Changes to an antibody Fv against a bacterial PilZ domain-containing protein

The target was a bacterial PilZ domain-containing protein: MENRRFQRMKINQMSVDISDGNGFFSGEITDVSRFGLKLDSIPLKLDDRAKHLSIVVSGRGKNFKMKARPRWTQKQTYSKNLGVEILNAPFGWTEFVMDFEPKKKDVWGTIAL

The starting antibody Fv, numbered sequentially along each chain, was: VH: QVQLQESGPGLVKPSETLSLTCTVSGFEIDLYDWHWVRQAPGKGLEWLGVIDFLGNAKYNTPFTSRLTISVDTSKNQFSLKLSSVTAADTAVYYCARSYQDAFDHWGQGTLVTVSS VL: EIVLTQSPDFQSVTPKEKVTITCRASQSIGIYLHWYQQKPDQSPKLLIKHASELHSGIPSRFSGSGSGTDFTLTINSLEAEDAATYYCQQSYGYPWTFGQGTKLEIK

In silico complex, binder last:
């Protein structure tokens, strides 16, 4: 399991369409960061060892085309959760994520007191 | 193995356009962000701008009116044009790749002298 | 624009000693701070990414720490080859910016 260097922010109303080079799949996004996504309800058939995934993130009036690399999986009975590392994204992605990042003096959101 | 190489004229006259090309080898140009950084003689590093895989660019504030960065994916190249140059634009120009915002690969640099 | 101020501008130190270089940001930038080494007539070389992550192939005597506004690059036992200028760079937001540099000489 990879160490998480960047704070993940929970998000809803976002979906993903994914290609592993052989098939097309759909799922949901539950966590975002500048360089990572957590994908839920991903079909088991998606190749989670592919070098690159082509992803379209949609929702909240936005659409982001990106390339990503699988980093970890968590299998369930009929689906899987998938952690991916974003390799590239449109500049709008960083700005979109910054709206959810903490804005206090340190960057830890609800600050540990 | 990723290699970046800058090319272009080493001497440019004042008021003309400085034009440089970065050739990328050993890697797909459409997977990363590509930057230009310069360094005037004896001075520090100055970020000029970036282009993403969609061809969109962002420029440092002083350069927004005279800097253009473009990409040609068929040639695995990206380019810089800086118009209306002066002696203040004399510098070593580097192309660089960013991965997760860090410059992990740099070209060797090319000196461009602006001289009347 | 986010200004990065390095300290010191210049330092001359004895081999085998510990060196600390600081970078202060004009606003909180989280961990979006990176360190580079540049030797004369050479391109910059990435040392540390995201404040504390050592880049592949960099000797373990180099380390980074900090978050928010105050960051530190540490070289624990200087080697002669570490004579160089060191730069911090922020990627929290555009435009990206560099610190002014810290020149390190070894006696």
């Amino acid at each position: 399991m990879e160490n998480r260097r960047f704070q993940r922010m929970k998000i809803n109303q976002m979906s993903v369409d994914i290609s592993d080079g052989n098939g097309f799949f759909s799922g949901e996004i539950t966590d975002v960061s500048r360089f990572g996504l957590k994908l839920d309800s991903i079909p088991l058939k998606l190749d989670d060892r592919a070098k690159h995934l082509s992803i379209v993130v949609s929702g909240r009036g936005k659409n982001f085309k990106m390339k990503a690399r699988p980093r970890w999986t968590q299998k369930q009975t009929y689906s899987k959760n998938l952690g991916v590392e974003i390799l590239n994204a449109p500049f709008g992605w960083t700005e979109f994520v910054m709206d959810f990042e903490p804005k206090k003096k340190d960057v830890w959101g609800t600050i540990a007191l | 193995q990723v290699q970046l190489q800058e090319s272009g004229p080493g001497l440019v006259k004042p008021s003309e356009t400085l034009s440089l090309t970065c050739t990328v080898s050993g890697f797909e140009i459409d997977l990363y962000d590509w930057h230009w950084v310069r360094q005037a003689p004896g001075k520090g590093l100055e970020w000029l701008g970036v282009i993403d895989f969609l061809g969109n660019a962002k420029y440092n504030t002083p350069f927004t009116s005279r800097l253009t960065i473009s990409v040609d994916t068929s040639k695995n190249q990206f380019s810089l044009k800086l118009s209306s140059v002066t002696a203040a634009d004399t510098a070593v120009y580097y192309c660089a790749r960013s991965y997760q915002d860090a410059f992990d690969h740099w070209g060797q640099g090319t000196l461009v002298t602006v001289s009347s | 624009e986010i200004v990065l101020t390095q300290s010191p501008d210049f330092q001359s130190v004895t081999p085998k000693e510990k060196v600390t270089i600081t970078c202060r940001a004009s606003q909180s930038i989280g961990i979006y701070l990176h360190w580079y080494q540049q030797k004369p007539d050479q391109s910059p070389k990435l040392l540390i990414k995201h404040a504390s992550e050592l880049h592949s192939g960099i000797p373990s005597r180099f380390s980074g720490s900090g978050s928010g506004t105050d960051f530190t690059l540490t070289i624990n036992s200087l080697e002669a080859e570490d004579a160089a200028t060191y730069y911090c760079q922020q990627s929290y937001g555009y435009p990206w910016t560099f610190g002014q540099g810290t020149k390190l000489e070894i006696k």

All structures and binding effects described here were predicted, not measured in experiments.

Round 1 made heavy D30→Y + heavy K58→N in the starting design. Heavy D30 had a backbone hydrogen bond with target N88, while heavy K58 lay against target F91 and formed a salt bridge with target E95. The pair was strongly disfavored by the calculation. No reliable pose emerged, so the loss of the charge pair was only a possible cause.

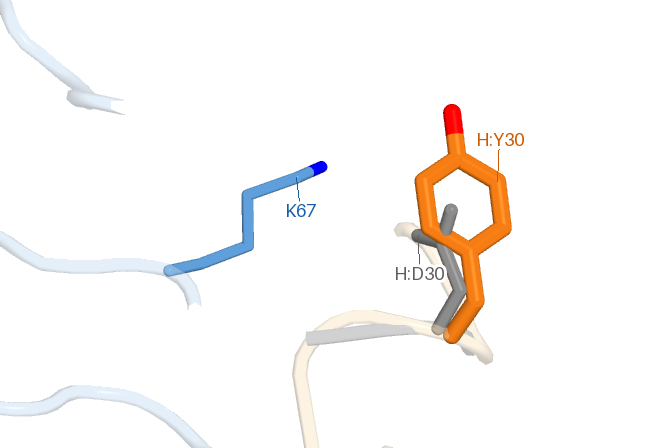
Heavy D30→Y, laid onto the earlier pose, is shown with target K67 (old side chain gray, new one orange, target residues blue). Here and below, any dashes link polar atoms that lie close in one sampled model; the discussion ignores those that don't recur across predictions.

Round 2 combined heavy D52→I + light Y94→W, replacing residues that both rested on target F91. It ranked far worse than the start. The variant could not be placed with confidence; the bulkier groups may have crowded the target ring.

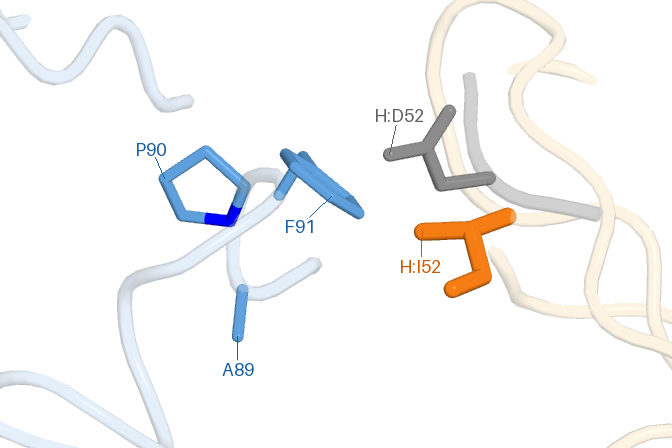
Heavy D52→I with target A89, P90 and F91.

In round 3 the changes were heavy Q100→F + light Y32→F. The glutamine hydrogen-bonded to target R5 and E85 and touched F35; the tyrosine lay against target F6 and R34 and hydrogen-bonded to E101. The calculation strongly disfavored the result. Its pose was uncertain, but phenylalanine could supply none of those side-chain hydrogen bonds, a plausible cost.

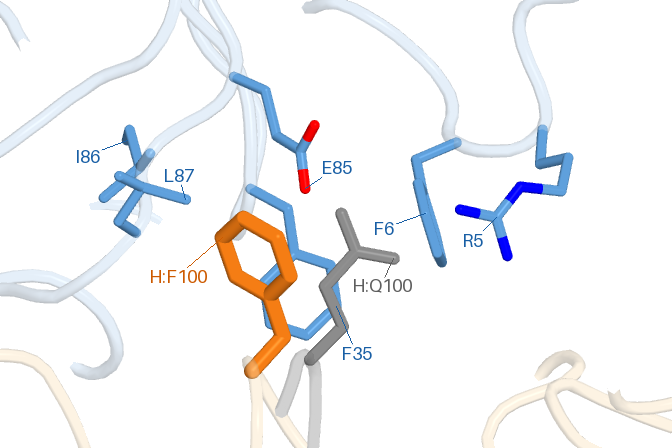
Heavy Q100→F, laid onto the earlier pose, with target R5, F6, F35 and E85.

Round 4 tried heavy I51→V + light S28→R + light G30→K. The isoleucine grazed target F91, the serine grazed target K104, and the glycine had no steady partner. The variant ranked about level with the start, which remained the current lead. Heavy V51 made no lasting contact, light R28 brushed target D106, and salt bridges joined light K30 to target E101 and heavy D101 to target R34. Light Y32 and Y92 lost their hydrogen bonds to E101 and R34 of the target, so gains and losses may have cancelled.

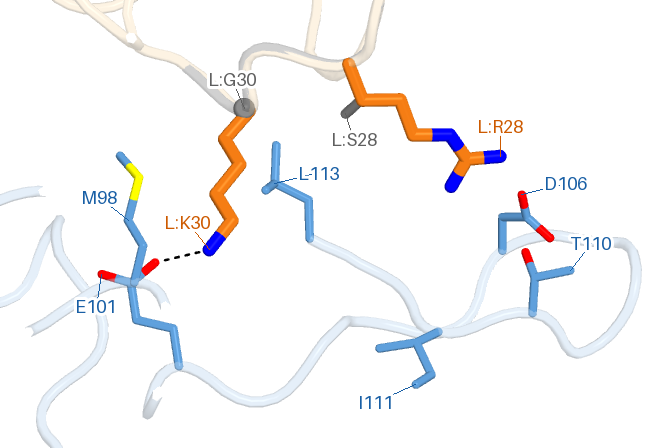
Light S28→R + light G30→K with target M98, E101 and D106, the old binder laid onto the new pose.

Round 5 brought heavy D52→Y + heavy Y99→E + light Y32→F. Heavy D52 touched target F91, heavy Y99 hydrogen-bonded to target R69 and E85, and light Y32 met target F6, R34 and E101. This design ranked worse. With no dependable pose, repulsion between the new glutamate and target E85 remained a conjecture.

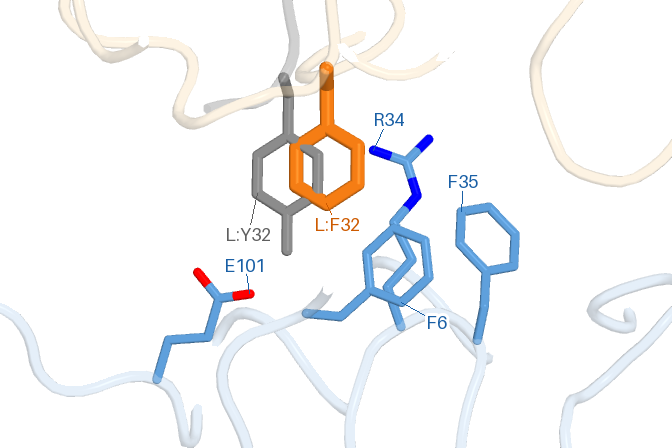
Light Y32→F with target F6, R34, F35 and E101.

Round 6 paired heavy F53→L + light Y32→H. The phenylalanine covered target N88, A89 and P90, and the tyrosine bridged target F6, R34 and E101. The ranking hardly moved, and neither change was kept. In a shifted pose, heavy L53 met target K67, while light H32 stayed against target F6 and R34 and hydrogen-bonded to the latter. A ring with a polar group seemed able to stand in for tyrosine there.

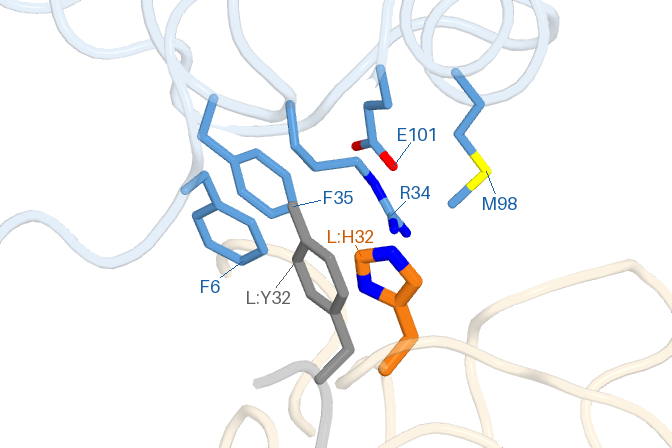
Light Y32→H with target F6, R34 and E101.

Heavy V50→F + heavy N56→I, in round 7, altered residues that both contacted target F91. The design ranked far worse. No trustworthy pose was found, though a phenylalanine may have been too large for the space valine filled.

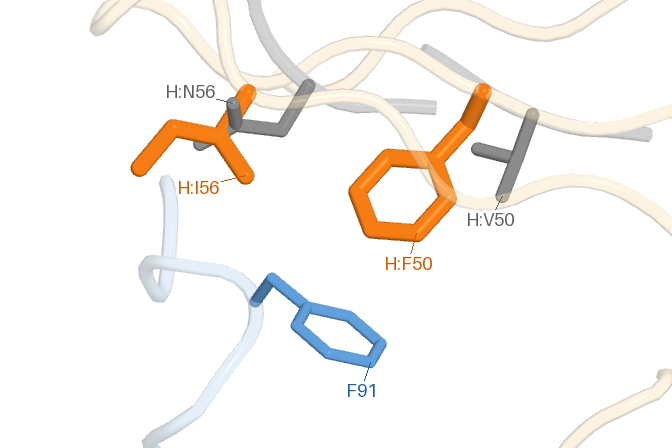
Heavy V50→F + heavy N56→I with target F91.

Round 8 made heavy D33→N + light S91→T. The aspartate only skimmed target F91, and the serine had a backbone hydrogen bond with target R34. The pair was favored by the calculation and became the current lead. Heavy N33 settled against target N88 and hydrogen-bonded to the backbone of A89, while light T91 preserved the bond to target R34. Heavy D30 gained a salt bridge with target K67, although light Y32 lost its bond to target E101. An amide can donate a hydrogen bond where a carboxylate cannot, which may explain the gain, but neither change was tested alone.

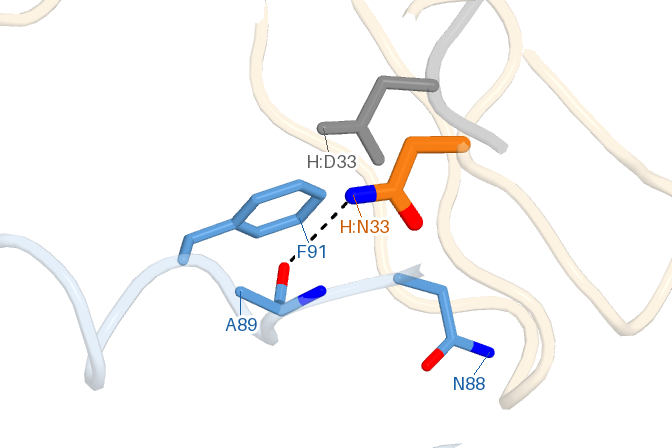
Heavy D33→N with target N88, A89 and F91.

Round 9 tested heavy K58→L + heavy S98→A. In the current lead the lysine simply lay against target F91, and the serine had no steady contact. The variant ranked better, and both changes were carried forward. Heavy L58 still met target F91, heavy A98 stayed out of contact, and hydrogen bonds returned from heavy Q100 to target R5 and from light Y32 to target E101. Leucine probably suited the aromatic ring better than a charged chain did, though the alanine could have helped indirectly.

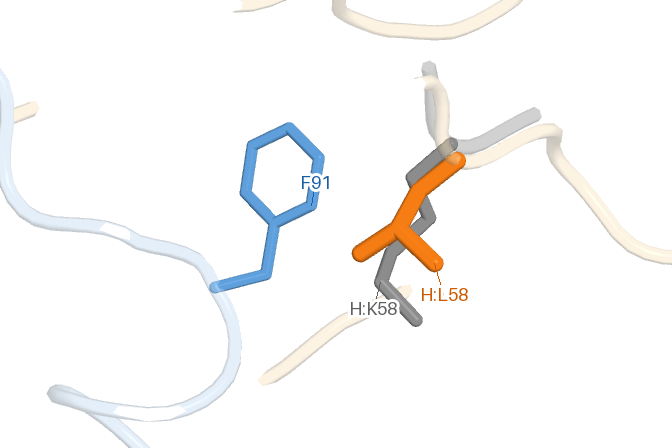
Heavy K58→L with target F91.

Round 10 introduced heavy L58→Q + heavy D101→T, at positions touching target F91 and F35 respectively. It was strongly disfavored by the calculation. Both new residues kept those partners, but the hydrogen bonds regained in round 9 disappeared. A polar amide beside target F91, or the removal of a negative charge near target R34, may have contributed.

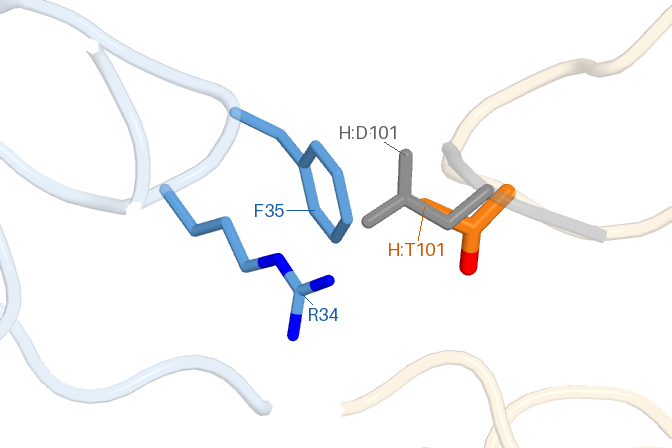
Heavy D101→T with target R34 and F35.

Round 11 combined heavy L31→W + light I31→M + light E53→Q. The leucine lay against target H52 and K67, the isoleucine touched target F6, and the glutamate formed a salt bridge with target R5. The combination ranked far worse. The tryptophan additionally reached target L87, but heavy Y32 and N33 lost their packing against target L87 and N88. The methionine kept target F6, and the glutamine traded the salt bridge for contact with target R4. Crowding in the heavy-chain loop and the missing charge were both plausible causes.

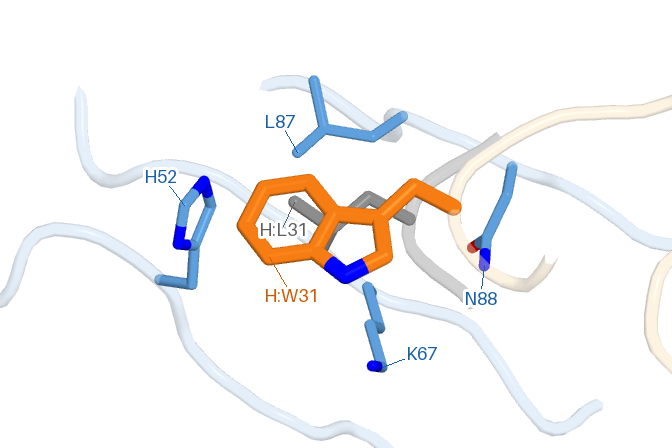
Heavy L31→W with target H52, K67, L87 and N88.

In round 12 came heavy I29→L + heavy L54→E + light G30→S. Of the old residues, only heavy L54 had a steady partner, target K65. The calculation favored this design, which became the current lead. Heavy E54 formed a salt bridge with that lysine, while the other new residues stayed clear of the target and heavy Q100 lost its bond to target R5. Charge pairing was the likeliest benefit, though it was not isolated from possible effects on loop shape.

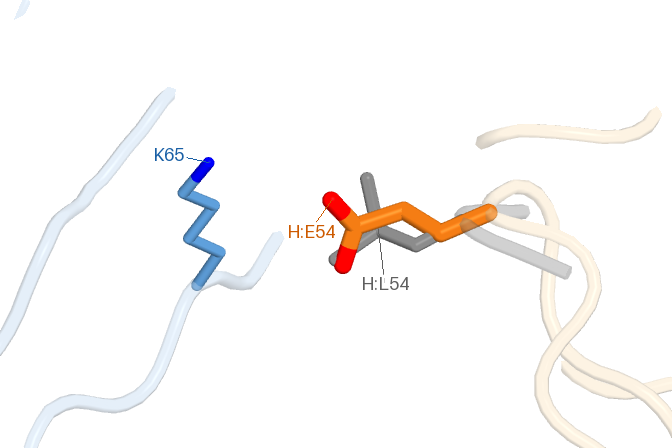
Heavy L54→E with target K65.

Round 13 made heavy N33→H + heavy D101→M + light S28→G. The asparagine engaged target N88 and the A89 backbone, the aspartate touched target F35, and the serine grazed target K104. The result ranked far worse. Heavy H33 hydrogen-bonded to target N88 and A89 and reached F91, heavy M101 met target F35 and T94, and the glycine had no partner. These richer contacts did not explain the decline, although heavy Y32 and Q100 slipped off target L87 and F6.

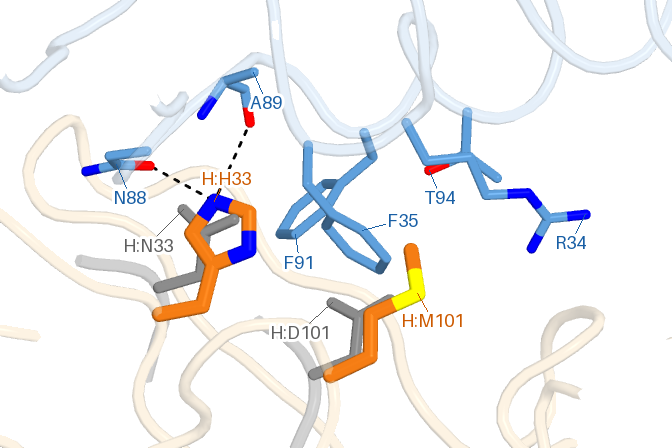
Heavy N33→H + heavy D101→M with target F35, N88, A89, F91 and T94.

Light S28→E + light T91→W followed in round 14. The serine made glancing contact with target K104, and the threonine had a backbone hydrogen bond with target R34. The calculation strongly disfavored the pair. The glutamate found no steady partner; the tryptophan pressed against target F6 and F35, but light positions 91 and 92 both lost their backbone bonds to target R34. The large ring probably displaced the loop from that arginine.

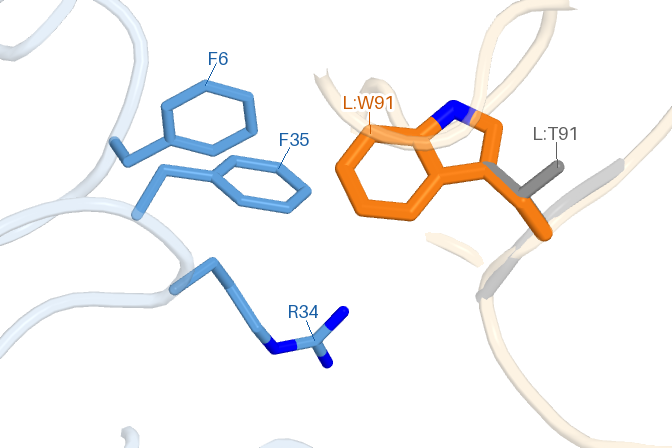
Light T91→W with target F6, R34 and F35.

Round 15 tried heavy L58→D + heavy Y99→N + light Y92→F. Heavy L58 rested on target F91, heavy Y99 packed against and hydrogen-bonded to target E85, and light Y92 touched target M98 and had a backbone bond with R34. The variant ranked far worse. Heavy D58 put a charge against target F91, heavy N99 lost steady contact, and light F92 merely brushed target R34 and T94. Any of these could have outweighed a new salt bridge between heavy D101 and target R34.

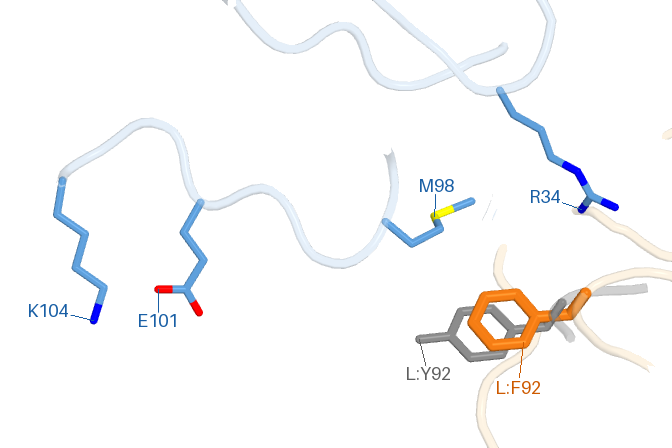
Light Y92→F with target R34, M98, E101 and K104.

Round 16 joined heavy Y32→T + heavy F53→R + light I31→T. The tyrosine lay on target L87, the phenylalanine by then only skimmed target N88, and the isoleucine met target R5 and F6. The set was disfavored by the calculation. Both threonines made little or no contact, and the arginine sat near the like charge of target K67. The salt bridges from heavy D30 and E54 to target K67 and K65 were lost, suggesting that repulsion compounded the poorer packing.

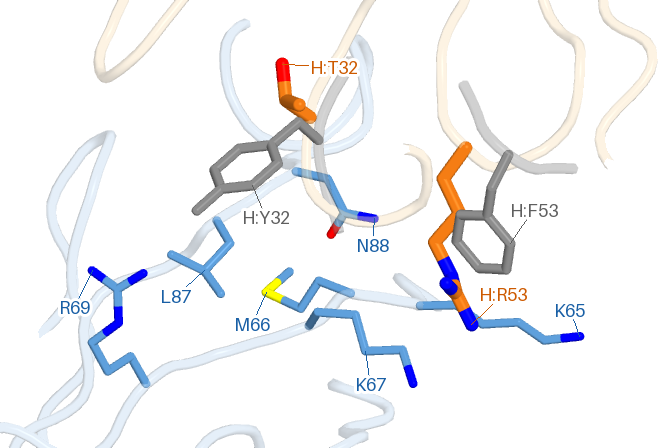
Heavy F53→R + heavy Y32→T with target K65, K67, L87 and N88.

Round 17 made heavy L31→N + light S30→Y + light Y32→I. The leucine touched target H52 and K67, the serine had no steady partner, and the tyrosine engaged target F6, R34 and E101. This ranked far worse than the current lead. Heavy N31 hydrogen-bonded to target H52 but left K67, light Y30 found no partner, and light I32 retained only target R34. Light T91 and Y92 lost their backbone bonds to that arginine, so the ring at light 32 may have helped organize its neighbors.

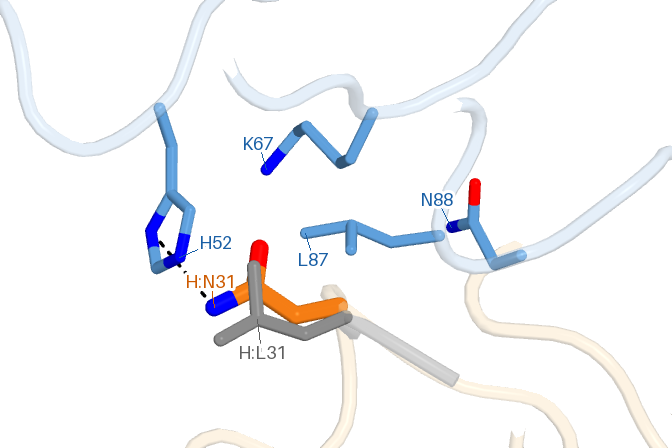
Heavy L31→N with target H52, K67, L87 and N88.

The best design overall came from round 12 and carried heavy I29→L + heavy D33→N + heavy L54→E + heavy K58→L + heavy S98→A + light G30→S + light S91→T. It ranked far better than the start, and its interface was predicted with confidence.

Its sequence was: VH: QVQLQESGPGLVKPSETLSLTCTVSGFELDLYNWHWVRQAPGKGLEWLGVIDFEGNALYNTPFTSRLTISVDTSKNQFSLKLSSVTAADTAVYYCARAYQDAFDHWGQGTLVTVSS VL: EIVLTQSPDFQSVTPKEKVTITCRASQSISIYLHWYQQKPDQSPKLLIKHASELHSGIPSRFSGSGSGTDFTLTINSLEAEDAATYYCQQTYGYPWTFGQGTKLEIK

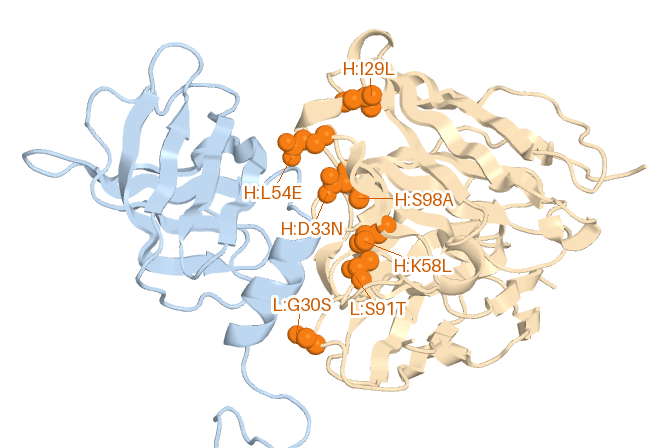
The whole final complex, with the target pale blue, the binder pale orange and side chains that differ from the start as orange spheres.

On the heavy chain, the predictions favored acidic residues at 30 and 54 facing target K67 and K65, leucine at 31 against target H52 and K67, tyrosine at 32 on target L87, and an amide at 33 for the backbone of target A89. Around target F91 they favored modest aliphatic groups at heavy 50 and 58, together with light Y94. Heavy Y99 and Q100 supplied hydrogen bonds to target E85, with heavy D101 beside target F35.

On the light chain, they favored isoleucine at 31 against target R5 and F6, a hydrogen-bonding ring at 32 beside target F6 and R34, and an acid at 53 for target R5. A small residue at light 91 and tyrosine at 92 preserved the backbone bonds to target R34. Because changes always came in groups, these preferences were inferences. The designs the predictions disfavored tended to add bulk where residues already fitted, remove hydrogen-bonding groups, replace heavy L58 with a polar residue, or bring positive charge near target K67.